# Editing a nanobody against 4a-hydroxytetrahydrobiopterin dehydratase

The target is 4a-hydroxytetrahydrobiopterin dehydratase from Pseudomonadota.

Target sequence: MNDDFQGWERRDKPPTLFRRFAFAQYAQTRAFLDALSALSEEIQRHPQNINFGTTYVNITIGAVDDTALSAEDEQFAGRIAALAERGE

Starting nanobody, numbered sequentially along the chain: QVQLVESGGGLVQAGGSLRLSCAVSGRTSDIAFEGWFRQAPGKEREFVAGIIVLIEMKYVADSAKGRFTISRDNAKNSVYLQMDSLKPEDTALYYCAASLSSWVDIETLGRQMDYWGQGTQVTVSS

Backbone model:
Amino acid sequence: MNDDFQGWERRDKPPTLFRRFAFAQYAQTRAFLDALSALSEEIQRHPQNINFGTTYVNITIGAVDDTALSAEDEQFAGRIAALAERGE
Amino acid sequence: QVQLVESGGGLVQAGGSLRLSCAVSGRTSDIAFEGWFRQAPGKEREFVAGIIVLIEMKYVADSAKGRFTISRDNAKNSVYLQMDSLKPEDTALYYCAASLSSWVDIETLGRQMDYWGQGTQVTVSS
Repeated sequence: MNDDFQGWERRDKPPTLFRRFAFAQYAQTRAFLDALSALSEEIQRHPQNINFGTTYVNITIGAVDDTALSAEDEQFAGRIAALAERGE
Repeated sequence: QVQLVESGGGLVQAGGSLRLSCAVSGRTSDIAFEGWFRQAPGKEREFVAGIIVLIEMKYVADSAKGRFTISRDNAKNSVYLQMDSLKPEDTALYYCAASLSSWVDIETLGRQMDYWGQGTQVTVSS
């Protein structure tokens, strides 16, 4: 499925949203990660999967089982994307 | 090499509180994730709470949400688990663990941990 949601790749098995965020240098990656941590604390949600390095962050949102993506999952994804746009 | 030493376990009445501590020593600069796991007799070991060290992003399992709080003391390289409103089903051997990987996948966290402590027993009586 080529259905994007606010820059996120929608996947079906299990239902998840995936996005890779890329940054020019570590300072930008770190600022994004710090903002993500603050957002996670504010709304009491965290990514199902997160992987990051010096210039990238890969994020997966959704459940590990067949549970459909919720409105809260999609809102979380949208807010994360907004954090990346602010930093660059 | 990294060593993990747990403390703070014990016997407590239901509804009570305990604070577990994990002192992390050795070459700690490469540790990316620190967490707590538990294992009750006859059950599989399960994730309780963890923290991505660099950004202090906290993960708490659904069974502990609202009752347990994870925190870290940067100066002491120590991680803590504050356990409130304890229930008899919280009875288990609690392990501190650490990973060198910045990759976090809740489904596979237990297989990703590079170092484990010896465990501290928590017993909650009714």

Nothing here is measured experimentally: every structure and every effect is a computed prediction.

## D105L

The D105L edit in CDR3 makes predicted binding much weaker than in the starting design, which remains the baseline. Binder D105 hydrogen-bonds to and rests against N49 on a target strand. Leucine is similar in size, but its side chain cannot form that bond, and the mutant cannot be placed confidently on the target. This suggests that target N49 needs a polar partner here.

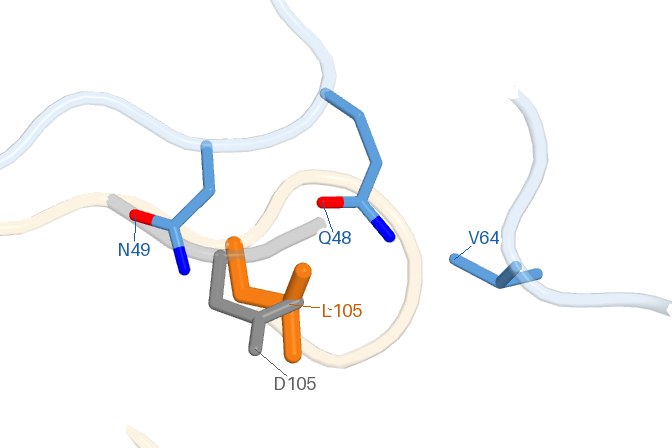
D105L beside target Q48, N49 and V64, with the old side chain gray, the new one orange and target residues blue. Here and below, any dashes link polar atoms that lie close in one sampled model; only those that persist from model to model count as bonds in the text.

## L54F and I106R

Together, L54F and I106R sharply reduce predicted binding, and neither is kept. In the baseline, binder L54 in CDR2 lies against target R30, while binder I106 touches target H46 and Q48 and pairs with the Q48 backbone. The larger replacements may crowd these sites, but the mutant has no reliable binding geometry, and neither edit can be singled out.

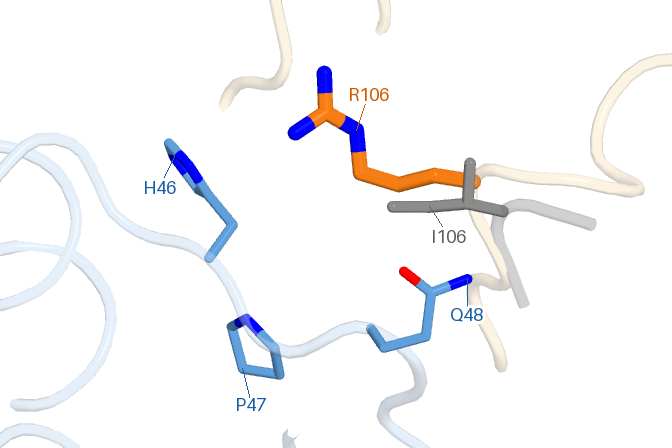
I106R with target H46, P47 and Q48.

## S102D

Predicted binding is essentially unchanged by S102D, so the baseline stands. The binder's serine sits against target F52 and hydrogen-bonds to its backbone, whereas aspartate only grazes target N51 and F52. Since losing them costs so little, the serine's contacts seem dispensable.

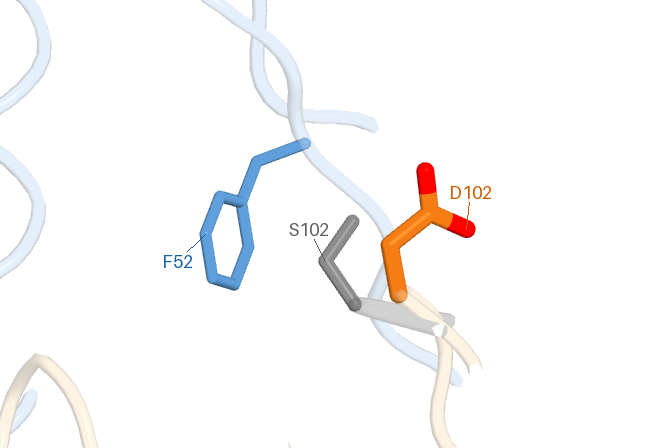
S102D next to target F52.

## S102N and E107K

With S102N and E107K, predicted binding is improved, and this mutant becomes the baseline. Binder N102 stays against target F52, with a hydrogen bond between their backbones. Binder E107 only skims target Q48 and V64, whereas K107 settles against V64. Framework K65 of the nanobody also gains a hydrogen bond to the target Q44 backbone. Backbone pairing and added packing could both help, but the edits are not tested separately.

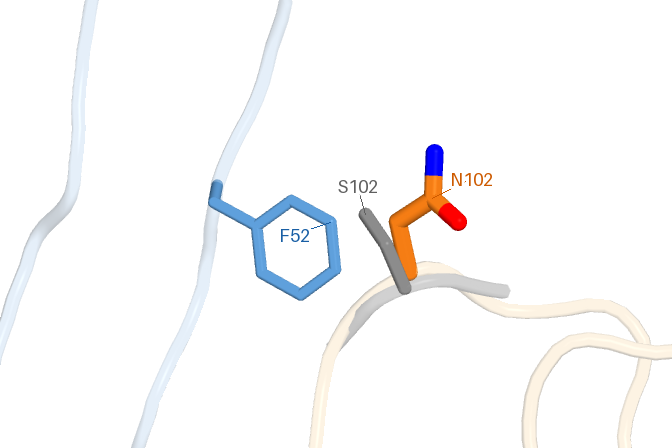
S102N next to target F52.

## E56R and I106T

The pair E56R and I106T is predicted to strengthen binding, and both edits are carried forward. Binder residue 56 makes only faint contact with target S37 before and after. At binder 106, threonine gives up isoleucine's packing with target H46 and V64, but keeps the backbone pairing with Q48 and adds another hydrogen bond to that backbone. The binder's V60 backbone also gains a bond to target H46. A small hydroxyl-bearing side chain plausibly suits the polar strand edge, though the charge reversal at 56 may contribute.

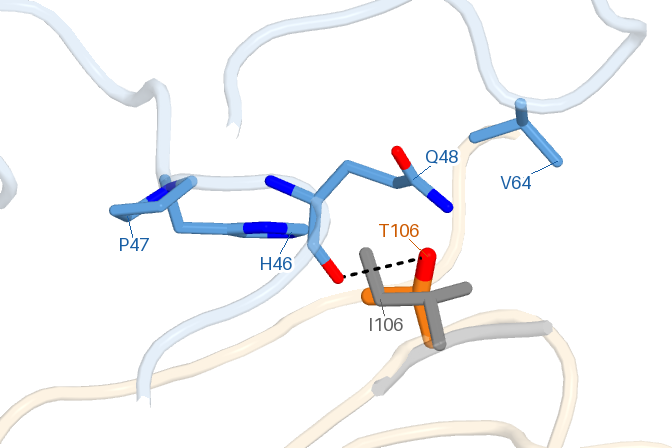
I106T among target H46, P47, Q48 and V64.

## I55M

I55M greatly weakens predicted binding and is dropped. Binder I55 rests on L33 and S37 of a target helix, its backbone hydrogen-bonded to S37. Methionine keeps target L33 but trades S37 for L36, I50 and F52. Its neighbours rearrange too: binder L54 shifts its packing from target R30 to F52, binder R56 takes over the bond to S37, and binder Y59 and V60 lose contacts with the target's H46–P47 loop. The longer, unbranched side chain appears to unseat CDR2.

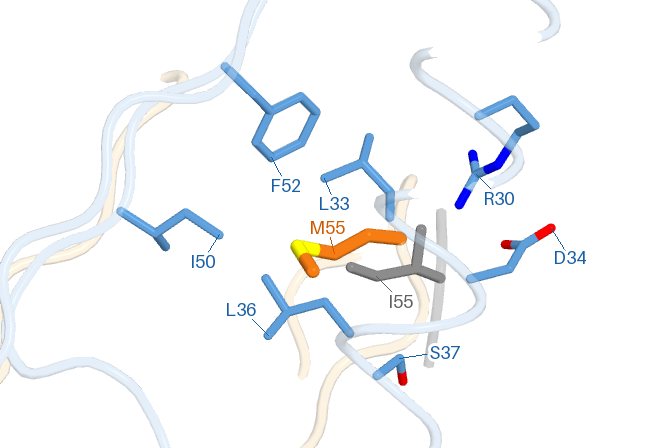
I55M with target residues including L33, L36, S37, I50 and F52.

## M57Y and K107W

Predicted binding is far weaker with M57Y and K107W, leaving the baseline as it is. Binder M57 nestles among target L36, S37, S40, H46 and P47, and binder K107 touches target Q48 and forms a salt bridge with D66. The mutant yields no trustworthy complex. A rigid ring may fit poorly where flexible methionine lies between helix and loop, although tryptophan also adds bulk and removes a charge.

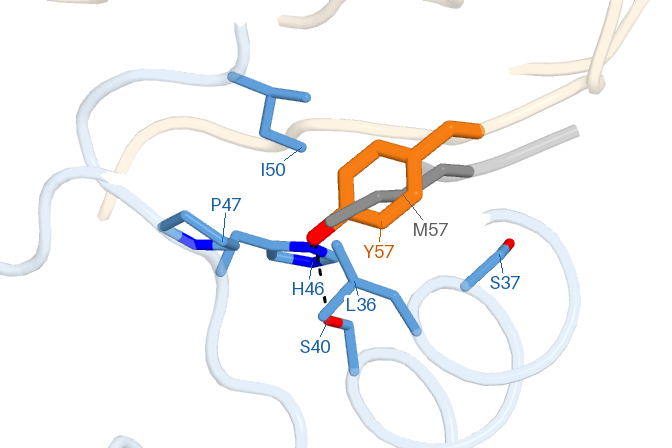
M57Y amid target L36, S37, S40, H46, P47 and I50.

## K58R and K107L

K58R with K107L leaves predicted binding about the same, and neither is adopted. Binder K58 hardly reaches the target, while R58 forms a salt bridge with target E41. Leucine at binder 107 loses the bridge to target D66 and only brushes Q48 and V64. Binder T106 gains a hydrogen bond to target Q48 as binder V60 loses its bond to target H46. The changes may cancel, or neither salt bridge may matter much.

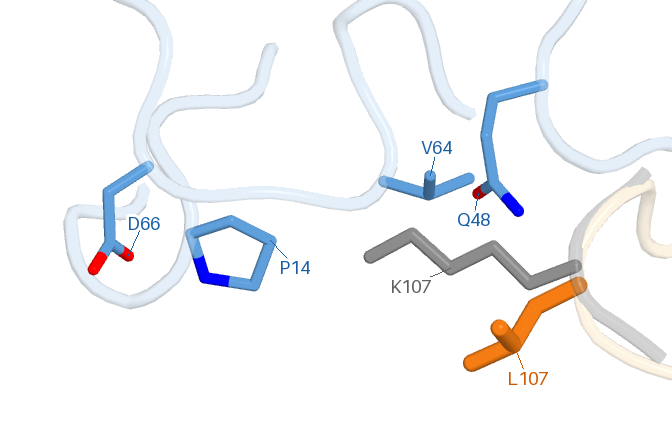
K107L with target P14, Q48, V64 and D66.

## I52M and L54R

Combining I52M and L54R reduces predicted binding substantially, so both are discarded. Binder M52 keeps isoleucine's contact with target F52 and adds I50. Binder R54 retains the backbone hydrogen bond to target R30 but loses leucine's packing there. Binder I55, Y59 and V60 also lose contacts, though K58 gains a salt bridge to target E41. A positive charge near target R30 may be unfavorable, or methionine may displace the loop.

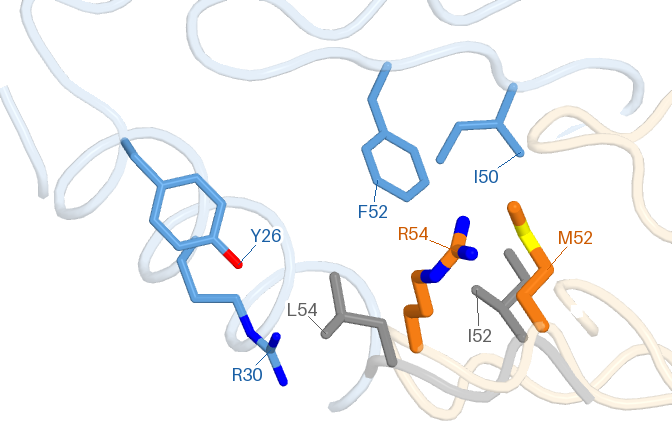
L54R and I52M with target Y26, R30, I50 and F52.

## D105Q and K107T

The mutant carrying D105Q and K107T has weaker predicted binding and is set aside. Binder Q105 still touches target N49 but lacks aspartate's hydrogen bond. Binder T107 meets target V64 in place of Q48 and D66, and binder Y59 and V60 lose contacts with target P47 and H46. Read alongside D105L, this points tentatively to the lost N49 bond: a polar side chain may also need aspartate's length or charge.

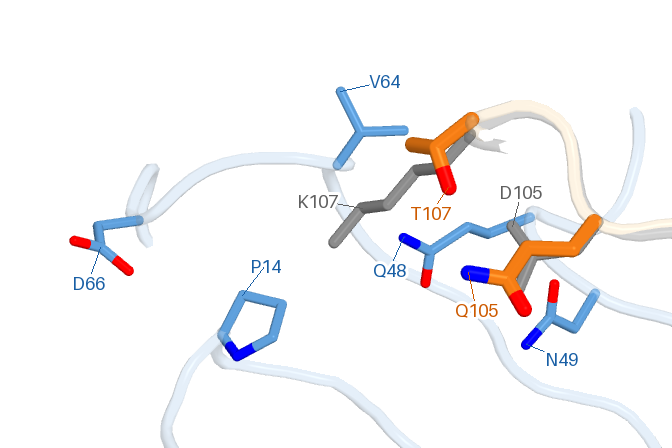
K107T and D105Q with target P14, Q48, N49, V64 and D66.

## M57K and N102V

M57K plus N102V is predicted to weaken binding severely, and the baseline is retained. Beforehand, binder M57 lies between the target's helix and its H46–P47 loop, and binder N102 leans on target F52. The mutant's placement is too uncertain to read new contacts. Partly burying a lysine charge could be costly, which would fit a preference for methionine at 57, but valine's share is unknown.

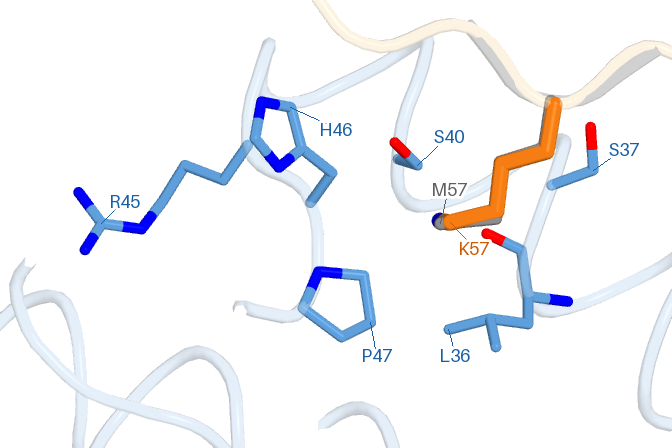
M57K, laid onto the earlier design's pose, with target L36, S37, S40, R45, H46 and P47.

## K58N and V104H

Predicted binding is greatly reduced by K58N and V104H, and neither is carried forward. Binder residue 58 stays at the fringe of the interface. Binder H104 preserves valine's backbone pairing with target I50 but no longer packs against it. Binder Y59 and V60 lose their bonds to target P47 and H46, while binder W103 gains contact with target N49. The likelier cause is that a larger, polar ring fits poorly beside hydrophobic I50.

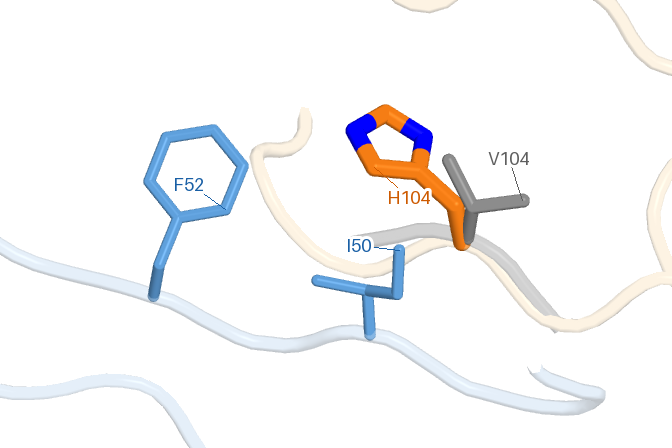
V104H beside target I50 and F52.

## Y59R and T106Y

Y59R and T106Y together weaken predicted binding, so the baseline holds. Binder R59 still lies on target H46 but loses tyrosine's packing and hydrogen bond with P47. Binder Y106 keeps only the backbone pairing with target Q48. Binder M57 also pulls away from target S40 and P47. New contacts from binder K58 and W103 apparently fail to compensate, and either edit could be responsible.

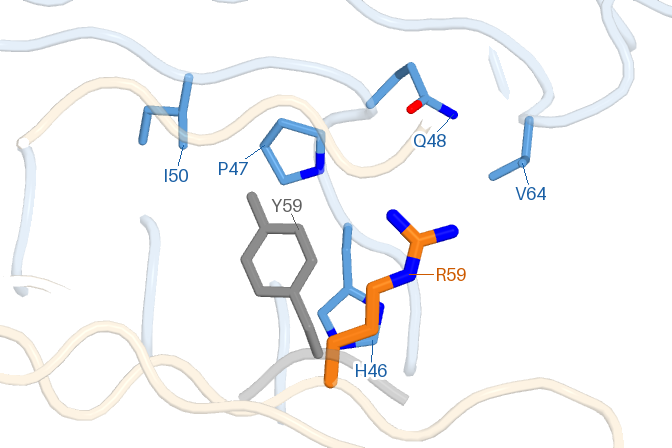
Y59R with target H46, P47, Q48, I50 and V64.

## W103E

Predicted binding is stronger with W103E, which joins the baseline. Tryptophan and glutamate at this CDR3 position both hydrogen-bond to target N49 and lie against N51, so the contacts do not explain the gain. A smaller, more polar side chain may simply be better suited to a surface of asparagines.

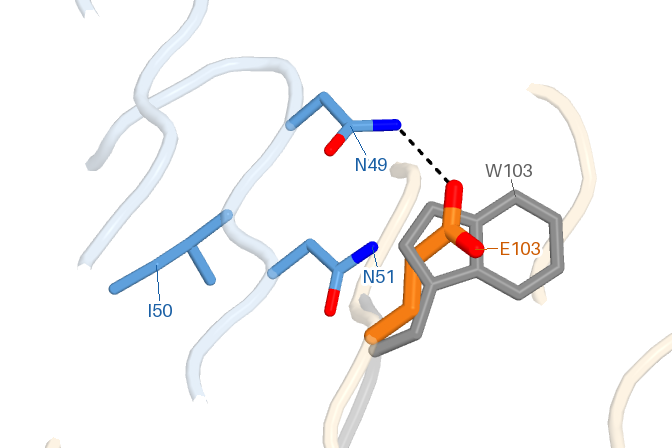
W103E alongside target N49, I50 and N51.

## V104S and D105V

V104S with D105V makes predicted binding much weaker, and the pair is dropped. In the baseline, binder V104 packs and pairs backbones with target I50, while binder D105 hydrogen-bonds to target Q48 and N49. No dependable arrangement emerges for the mutant. The edits invert the nonpolar and polar order of these positions, probably mismatching the target strand.

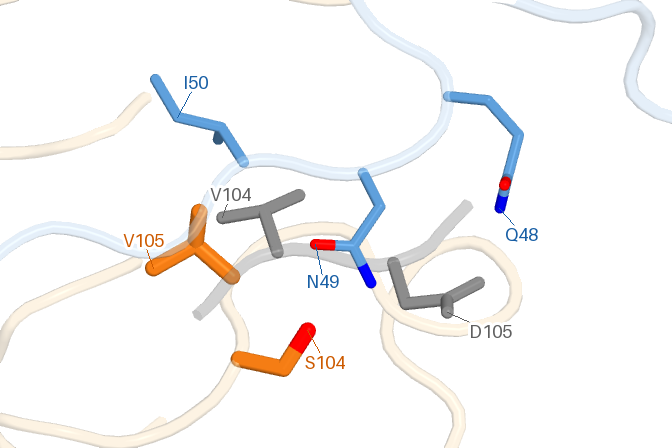
V104S and D105V, laid onto the earlier design's pose, with target Q48, N49 and I50.

## Y59F and E103T

Predicted binding holds roughly steady with Y59F and E103T, and the baseline does not change. Lacking a hydroxyl, binder F59 loses the bond to the target P47 backbone, but stays on H46 and reaches I50. Binder T103 hydrogen-bonds to target N51 instead of N49. Binder K58 gains a salt bridge with target E41, and binder D105 loses its bond to target Q48. Unless these effects offset each other, the ring at 59 seems to matter more than its hydroxyl.

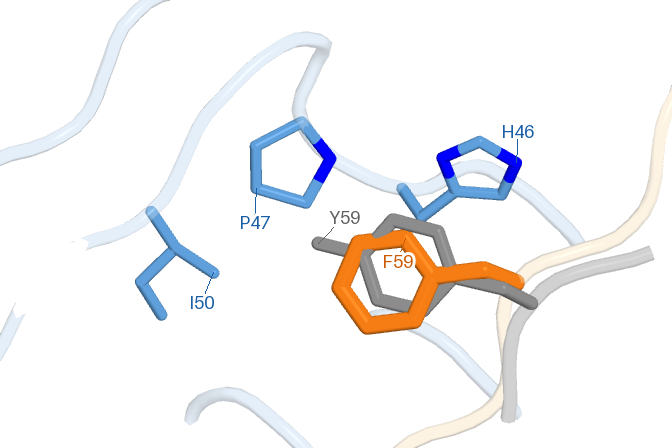
Y59F with target H46, P47 and I50.

## T106P

T106P reduces predicted binding and is not kept. Binder T106 touches target Q48 and hydrogen-bonds with its backbone, whereas proline makes only glancing contact with target H46 and Q48. Binder L54, M57 and K107 lose contacts as well. Proline has neither a backbone NH nor a hydroxyl, which likely explains why pairing with the strand breaks here.

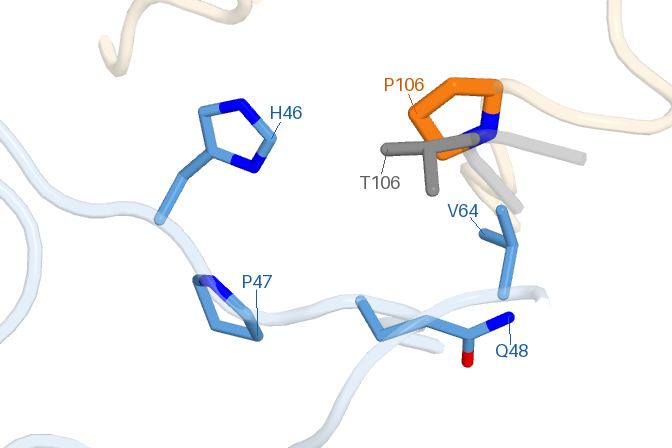
T106P among target H46, P47, Q48 and V64.

## I55Y and N102Y

With I55Y and N102Y, predicted binding is far weaker, and both are discarded. Binder Y102 keeps asparagine's contacts with target F52. Binder Y55 stays on target L33 but leaves S37 for Y26, R30 and F52, and hydrogen-bonds to the target G53 backbone. Despite some new contacts elsewhere, binder L54 loses its packing on target R30, and binder M57 leaves target S40 and H46. The resemblance to I55M suggests that position 55 is the main cause.

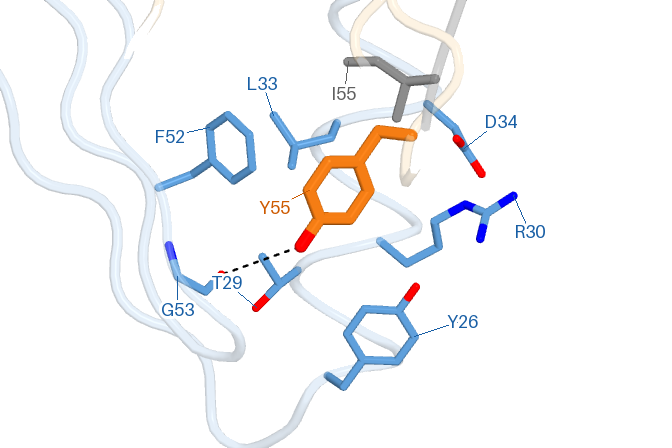
I55Y with target residues including Y26, R30, L33, F52 and G53.

## The resulting design

The best design is the baseline reached with W103E. It carries E56R, S102N, W103E, I106T and E107K, and its predicted binding is much stronger than the starting nanobody's, with a confidently modelled interface.

Final sequence: QVQLVESGGGLVQAGGSLRLSCAVSGRTSDIAFEGWFRQAPGKEREFVAGIIVLIRMKYVADSAKGRFTISRDNAKNSVYLQMDSLKPEDTALYYCAASLSNEVDTKTLGRQMDYWGQGTQVTVSS

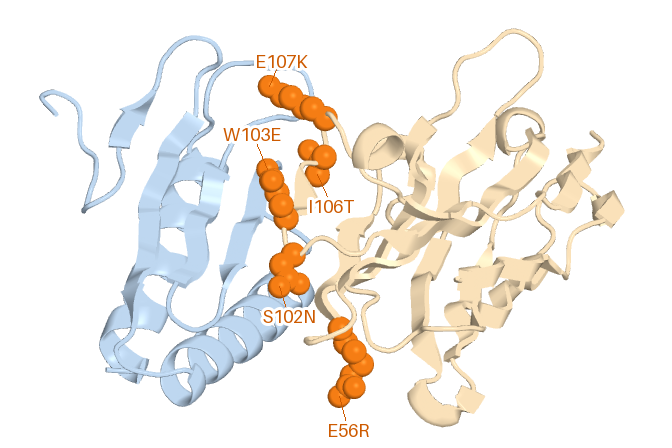
The whole final complex, with the target pale blue, the binder pale orange and side chains that differ from the start as orange spheres.

## What this target wants from a binder

The predictions favor a CDR3 that pairs with the target strand, joining the backbones of binder 102, 104 and 106 to target F52, I50 and Q48. Along this stretch of the binder, they prefer compact, nonpolar valine at 104, aspartate at 105 facing target N49, and glutamate over tryptophan at 103, the only gain traced to a single edit. Binder N102, T106 and K107 appear in favored pairs of edits, though the salt bridge from K107 to target D66 seems replaceable.

In CDR2, the predictions favor keeping the hydrophobic side chains: binder I52 on target F52, L54 on target R30, I55 on target L33 and S37, M57 between helix and loop, and an aromatic ring at 59 on target H46. The evidence is most direct for I55. Binder 56 and 58 lie at the periphery.

The clearest things to avoid in the binder are a longer side chain at 55, a nonpolar one at 105 and proline at 106. Paired edits also argue, less firmly, against rings or positive charges at 54, 57 and 106, and against polar residues at 104. Reaching additional target residues does not improve predicted binding in the mutants where CDR2 loses its existing fit.